Nanobody mutations against an FtsH extracellular domain

The problem at this site is to cover exposed hydrophobic side chains on a helix and neighbouring strands while satisfying the charged loops and backbone groups around them. The target is the peptidase M41 FtsH extracellular domain-containing protein of Chamaesiphon polymorphus, and the binder is a nanobody. All structures and binding effects here are computed rather than measured.

Target sequence: MTIVTIASACDTTFFQKSDSVTNTLAYPEFIAKVKQKQIEKAGISADRTQALVEAKDGKKTIVKLSPDDSQLINILTENAVDIYVIPVRNFNK

Starting nanobody: QVQLVQSGGGLVQAGGSLRLSCAASVRTFSNYLMGWYRQAPGKQRELVADIWVDDTTGYADSGKGRFTISRDNAKNTVYLQMNRLKPEDTAVYYCHAVRLGSSRRAAWGQGTQVTVSS

Predicted complex (target, then binder):
Amino acid sequence: MTIVTIASACDTTFFQKSDSVTNTLAYPEFIAKVKQKQIEKAGISADRTQALVEAKDGKKTIVKLSPDDSQLINILTENAVDIYVIPVRNFNK
Amino acid sequence: QVQLVQSGGGLVQAGGSLRLSCAASVRTFSNYLMGWYRQAPGKQRELVADIWVDDTTGYADSGKGRFTISRDNAKNTVYLQMNRLKPEDTAVYYCHAVRLGSSRRAAWGQGTQVTVSS
């Protein structure tokens, strides 16, 4: 039924509105903001190396993900962050 | 609320295999990020493996090459095949489910003990 919605599980509207995001947020500061419930959404790249993050005030930033943080998904869900999958992009060259 | 029911744990000799199962009570199982975590006594709960909505998989280094995660969307079930088990794999294993776009529907299974004797 929802297999046609694989693209909808990748929220392209969220990604398209964020195509020009150039601000970055360090991973430790990102985690702190998540725990302070300041983050609304996180679009995680399919290769799991980057996230496009939207704060509750609408500000969007790019976070390089730590591959060693086995707690990331749990921390996001415990703090009411909506998780999306986004295409792999090179936001930081 | 998502309910997750786990099965398949137990006692096994080193070098042996176990298959863990986790059945989810959901309508659209394919929209869920499913994962297996484990917690040994005195240690923090850690990710073992996950499988995303596009069926890509990830593995922690501790089980890479020995553990395989898979899912059967028709049965609303995720599996963890654990081969060549070692005593350090002894832990309580937990199934975890997250619906993309709605973190409020995240859930944990009840846990199942895996004990690997040397």
């Amino acid at each position: 039924m929802t297999i046609v919605t694989i693209a909808s599980a990748c929220d392209t509207t969220f990604f398209q509105k964020s195509d020009s995001v150039t601000n970055t947020l360090a991973y430790p500061e990102f985690i702190a903001k998540v725990k302070q419930k300041q983050i609304e959404k996180a679009g995680i790249s399919a290769d799991r190396t980057q996230a496009l993050v939207e704060a509750k005030d609408g500000k969007k930033t790019i976070v390089k993900l730590s591959p060693d943080d086995s707690q990331l998904i749990n921390i996001l869900t415990e703090n009411a962050v909506d998780i999306y999958v986004i295409p792999v992009r090179n936001f930081n060259k | 609320q998502v309910q997750l029911v786990q099965s398949g744990g137990g006692l096994v000799q080193a070098g042996g295999s176990l298959r863990l199962s986790c059945a989810a009570s959901v309508r659209t199982f394919s929209n869920y990020l499913m994962g297996w975590y484990r917690q040994a006594p005195g240690k923090q709960r850690e990710l073992v493996a996950d499988i995303w909505v596009d069926d890509t998989t990830g593995y922690a280094d501790s089980g890479k090459g020995r553990f395989t995660i898979s899912r059967d969307n028709a049965k609303n079930t995720v599996y963890l095949q654990m081969n060549r088990l070692k005593p350090e794999d002894t832990a309580v294993y937990y199934c975890h489910a997250v619906r993309l776009g709605s973190s409020r529907r995240a859930a944990w299974g009840q846990g199942t003990q895996v004990t690997v004797s040397s």

Numbering is sequential along each chain, with no antibody scheme applied. Every mutation is in the binder, and each candidate is built on and compared with the working design, the best so far.

Candidate 1. L100V shortens a CDR3 leucine that rests on target strand residue I83. The variant shows no predicted gain or loss and is not carried forward. Valine leans on target Y84 instead, and binder T56 loses a hydrogen bond to target R48. A smaller aliphatic side chain appears tolerable here.

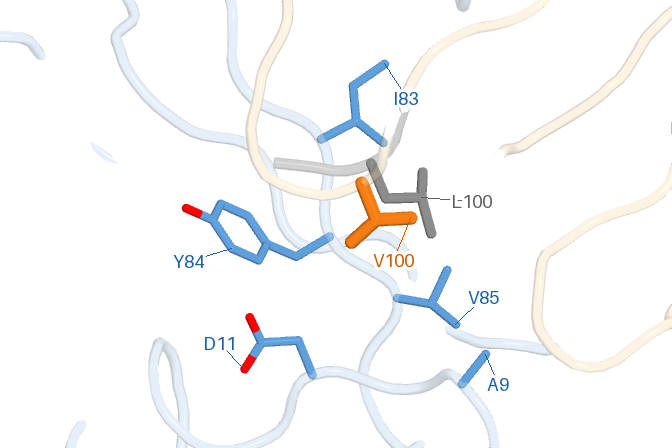
L100V near target I83, Y84 and V85, with the old side chain gray, the new one orange and target residues blue. Dashes in these pictures mark polar contacts in a single prediction; a bond that most other predictions lack is treated as absent in the text.

Candidate 2. L33A trims a CDR1 leucine lying against I73 on the target helix. The binder bearing it underperforms the working design in prediction and is dropped. No reliable pose emerges; alanine is probably too short to cover I73.

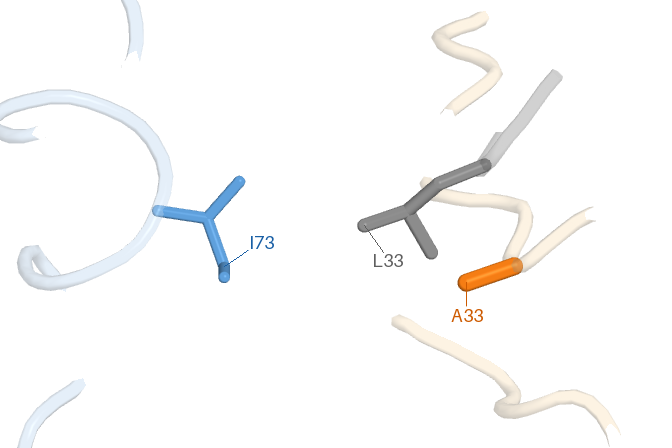
L33A beside target I73.

Candidate 3. N31L+W52D changes a CDR1 asparagine with no steady contact and a CDR2 tryptophan that spans target I44, R48, I73 and V85. Owing to the pair, the modelled complex weakens, so neither stays. The pose is uncertain. Replacing a broad ring with a small charge on a largely hydrophobic patch is the likelier cause, though it is not isolated.

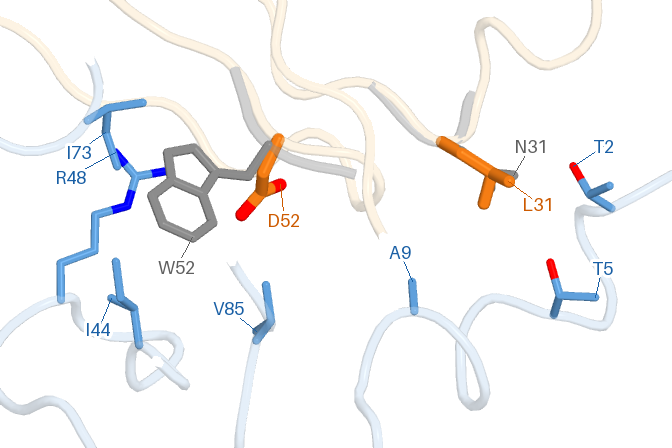
N31L+W52D overlaid on the earlier pose, with target I44, R48, I73 and V85.

Candidate 4. L100F puts an aromatic ring in place of the leucine touching target I83. With it included, the binder is expected to underperform the working design, which stands. The model finds no convincing placement. Since valine is tolerated, the ring may be too bulky or rigid.

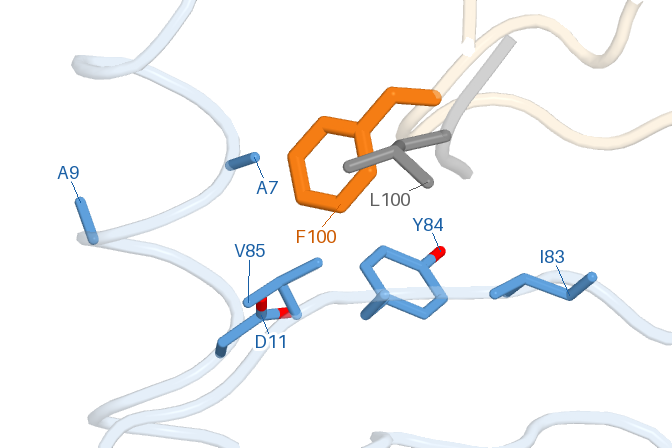
L100F near target I83, Y84 and V85.

Candidate 5. L33G removes the side chain that meets target I73. The variant is a drop, predicted to bind worse. As with alanine, the pose is unresolved. Both results suggest that I73 needs hydrophobic cover, and glycine may also loosen the binder's backbone.

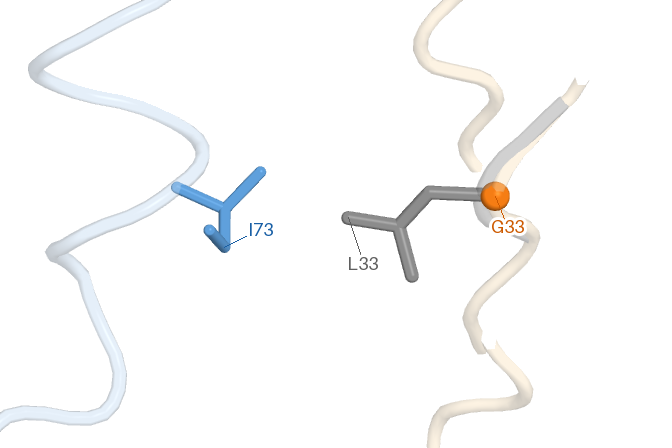
L33G overlaid on the earlier pose, beside target I73.

Candidate 6. T56N replaces a CDR2 threonine that hydrogen-bonds to target loop residue R48 through backbone and side chain. The binder bearing it is predicted to outperform the working design and takes its place. Asparagine keeps those bonds and adds one to the backbone of target A46. Its longer amide, both donor and acceptor, probably fits this polar loop better.

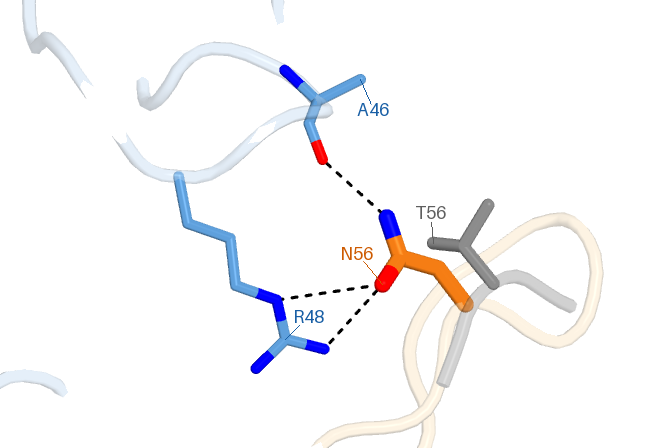
T56N with target A46 and R48.

Candidate 7. G58K+R105K changes a CDR2 glycine that only grazes target R48 and a CDR3 arginine with no lasting contact. Owing to the pair, the modelled complex strengthens, and both join the working design. K58 lies along R48 and forms a salt bridge with target D69, while K105 makes no steady contact. K58 is the plausible contributor, but neither mutation is tested alone.

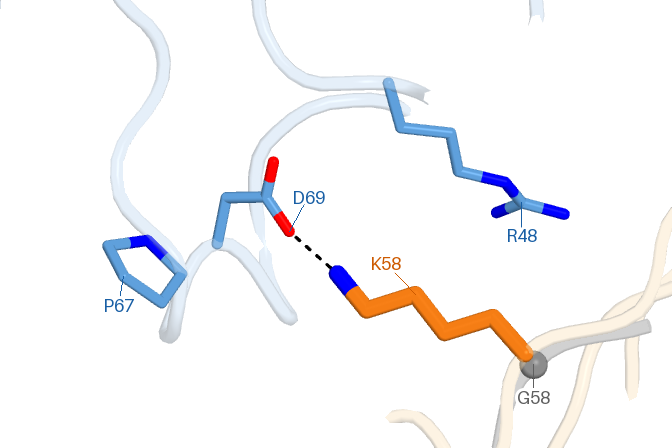
G58K with target R48, P67 and D69.

Candidate 8. V98I enlarges a CDR3 valine sitting on target helix residue T77. With it included, the binder is expected to fall behind the working design, so valine stays. Isoleucine reaches target I73 and I83 as well, but binder A106 leaves T77, and K58 trades its salt bridge for a hydrogen bond to the target P67 backbone. The extra bulk may disturb the surrounding fit.

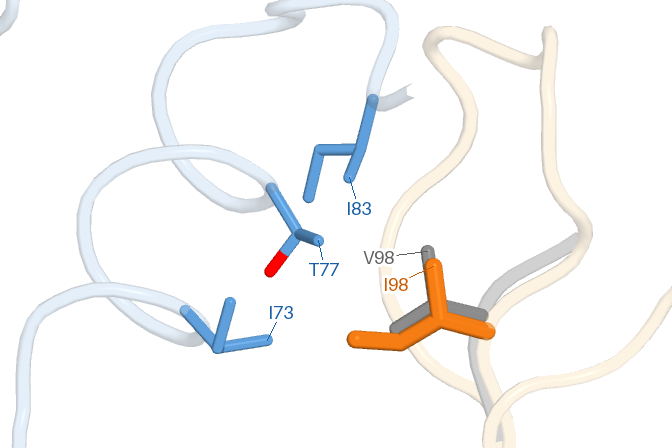
V98I with target I73, T77 and I83.

Candidate 9. W52L+K58F+S103P alters the tryptophan on the hydrophobic patch, the lysine at target R48 and D69, and a CDR3 serine that now touches target A80 and hydrogen-bonds through its backbone to D82. The variant is a drop, with weaker computed binding. L52 keeps only V85, F58 keeps only R48, and P103 meets A80 and D82 without an amide hydrogen to donate. Binder S102 picks up a bond to D82, while V53 leaves target V85. Any of the mutations could be responsible.

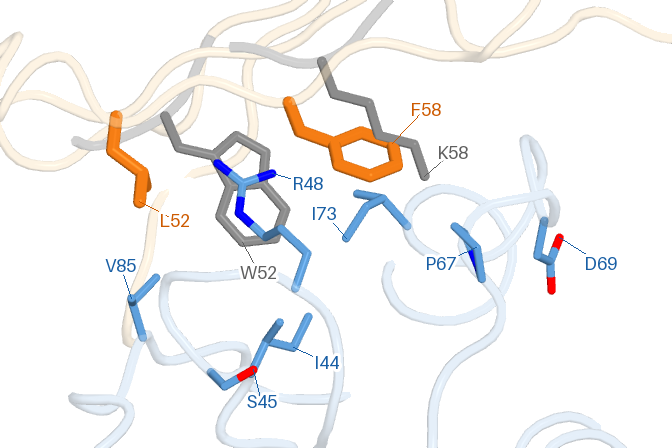
W52L and K58F with target I44, R48, D69, I73 and V85.

Candidate 10. K58R+L100D changes the lysine paired with target D69 and the leucine now touching target I83 and V85. The binder bearing both falls far below the working design in prediction and is discarded. No dependable pose is found. Arginine preserves the charge at 58, so suspicion falls on aspartate facing hydrophobic strand residues, though the effects are not separated.

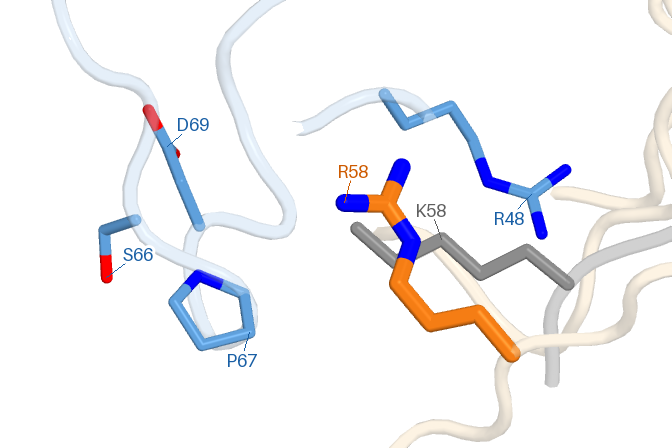
K58R with target R48, P67 and D69.

Candidate 11. K58W alone replaces the lysine that contacts target R48 and D69. Owing to it, the modelled complex weakens, and lysine stays. Tryptophan lies against R48 and S70 and hydrogen-bonds to the P67 backbone, but cannot form a salt bridge. A flexible cation seems to suit this acidic loop better than a large ring.

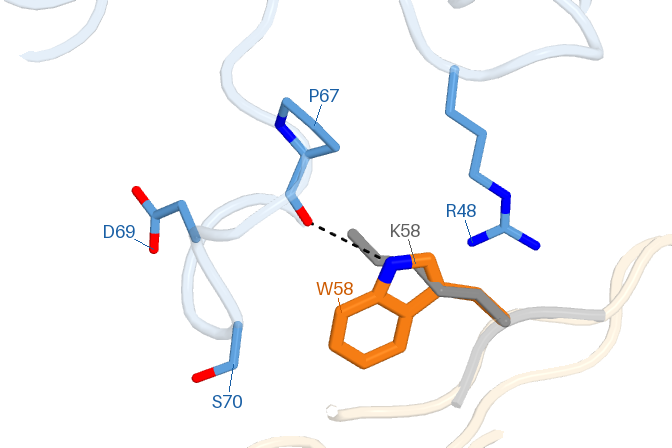
K58W with target R48, P67, D69 and S70.

Candidate 12. D50Y replaces a CDR2 aspartate that forms a salt bridge with target R48. With it included, the binder is expected to trail the working design by a wide margin, and it is dropped. The model cannot place it with confidence. Tyrosine removes the arginine's countercharge and probably crowds the site too.

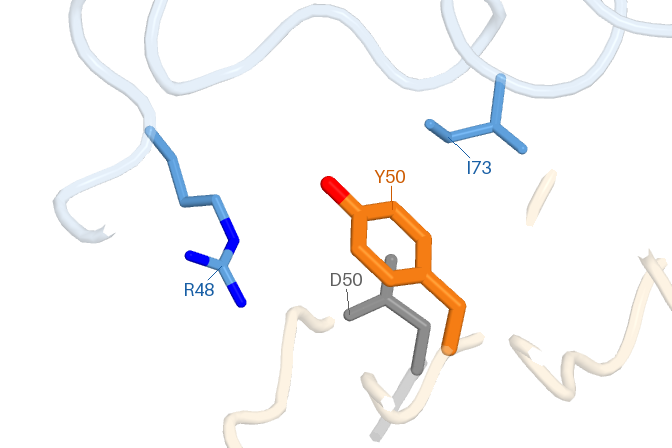
D50Y with target R48 and I73.

Candidate 13. S103I replaces the serine next to target A80 and D82. The variant is a drop, predicted to bind worse. Isoleucine keeps both the A80 contact and the backbone bond to D82, so the contacts do not explain the loss.

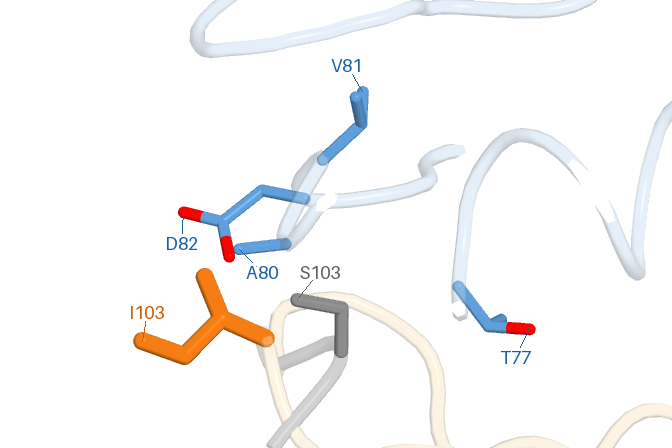
S103I with target T77, A80, V81 and D82.

Candidate 14. L100E puts a charge in place of the leucine on target I83 and V85. The binder bearing it badly underperforms the working design in prediction and is set aside. Glutamate touches Y84 and hydrogen-bonds to the V85 backbone. Elsewhere, like charges approach: binder D61 with target D68, and binder R104 with target K56. The cost of desolvating a carboxylate likely outweighs the new bond, consistent with candidate 10.

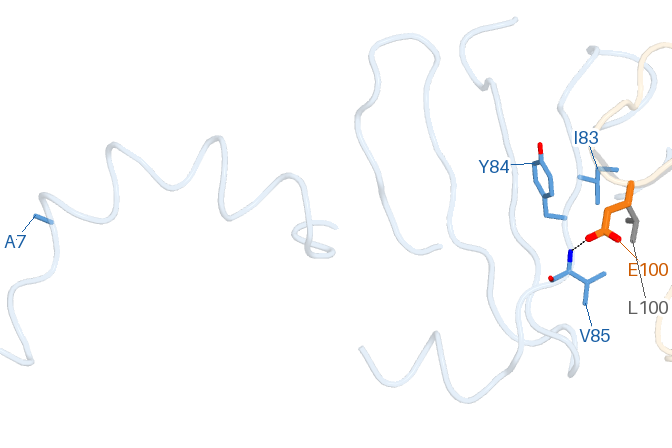
L100E with target I83, Y84 and V85.

Candidate 15. G101D adds a side chain to the CDR3 glycine whose backbone hydrogen-bonds with that of target I83. Owing to it, the modelled complex weakens, so glycine remains. The backbone bond survives, but binder K58 loses its salt bridge to target D69. Aspartate may restrict the loop or sit poorly near target D82; the contacts do not settle this.

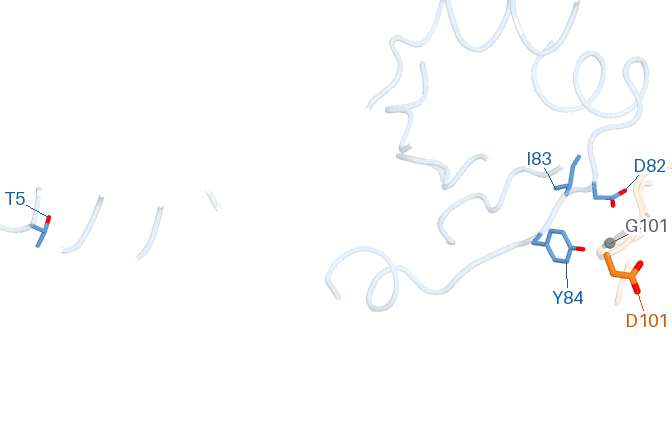
G101D with target D82, I83 and Y84.

Candidate 16. N31F+V53L+L100V changes the CDR1 asparagine without a steady partner, a CDR2 valine on target V85, and the leucine on target I83 and V85. With all included, the binder is expected to outbind the working design and replaces it. F31 has no steady contact, L53 only brushes V85, and V100 rests on Y84. Binder H96 gains target T77, and K58 exchanges its salt bridge for the P67 backbone bond, so that bridge appears dispensable. L100V alone was neutral in an earlier background, and the gain cannot be assigned to one mutation.

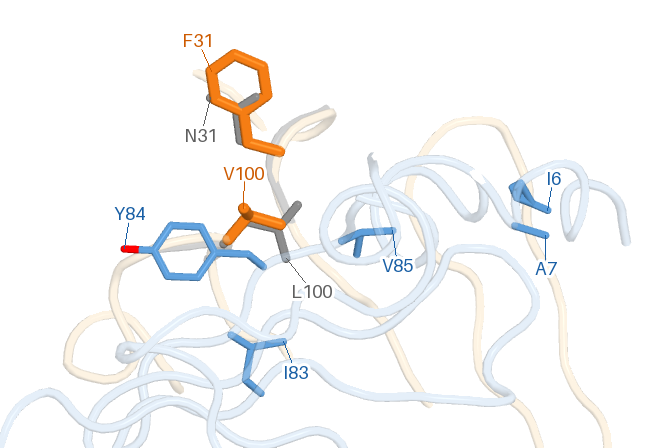
L100V and N31F with target I6, A7, I83, Y84 and V85.

Candidate 17. V98I+G101D+S103P alters the valine on target T77, the glycine paired with I83, and the serine that touches A80 and now bonds to D82 through its side chain too. The variant is a drop, with weaker predicted binding. The pose shifts: D101 pairs with the target V85 backbone, I98 meets I73, I83 and Y84, and P103 moves to K41 and Y84. Binder W52 leaves I73, and N56 loses its A46 bond. The altered strand pairing apparently fails to repay those losses.

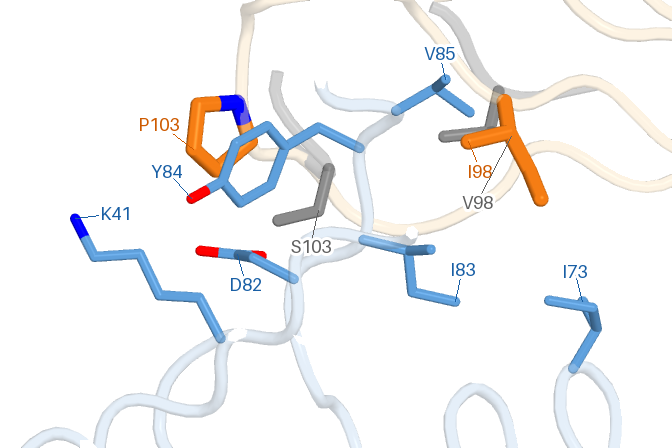
S103P and V98I with target K41, I73, D82, I83 and Y84, the earlier binder overlaid on the new pose.

The best design is candidate 16, carrying N31F+V53L+T56N+G58K+L100V+R105K. It is predicted to bind far better than the starting nanobody, and its interface is modelled with confidence.

Final nanobody: QVQLVQSGGGLVQAGGSLRLSCAASVRTFSFYLMGWYRQAPGKQRELVADIWLDDNTKYADSGKGRFTISRDNAKNTVYLQMNRLKPEDTAVYYCHAVRVGSSRKAAWGQGTQVTVSS

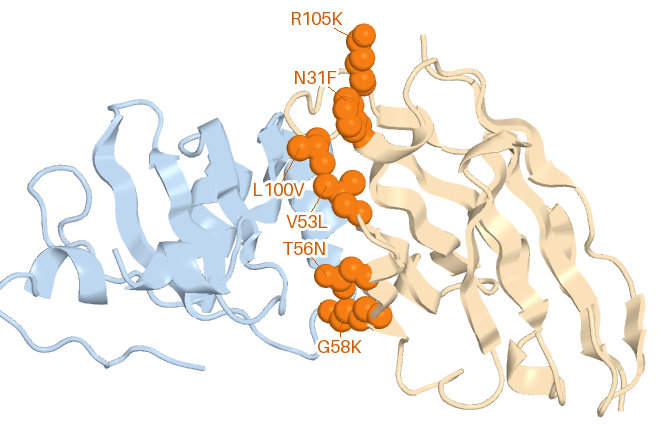
The final complex, with the target pale blue, the binder pale orange and side chains that differ from the start as orange spheres.

For this target, the predictions favor surrounding R48 with complementary binder side chains: an acid at D50, an amide at N56 that also reaches the A46 backbone, and a flexible K58 extending toward P67 and D69. They favor a broad aromatic W52 over target I44, I73 and V85, with leucine retained at binder position 33.

In CDR3 they favor compact residues: V98 on target T77, valine or leucine at 100, G101 paired with the I83 backbone, and S103 beside D82. Framework residues R45, L47 and W108 complete the modelled contact with target S70, Q71 and N74.

The predictions disfavor acids at binder position 100 and tyrosine at 50 most strongly. They also argue against shrinking L33, aromatic rings at 58 or 100, and the larger side chains tried at 98, 101 and 103, even where these add contacts.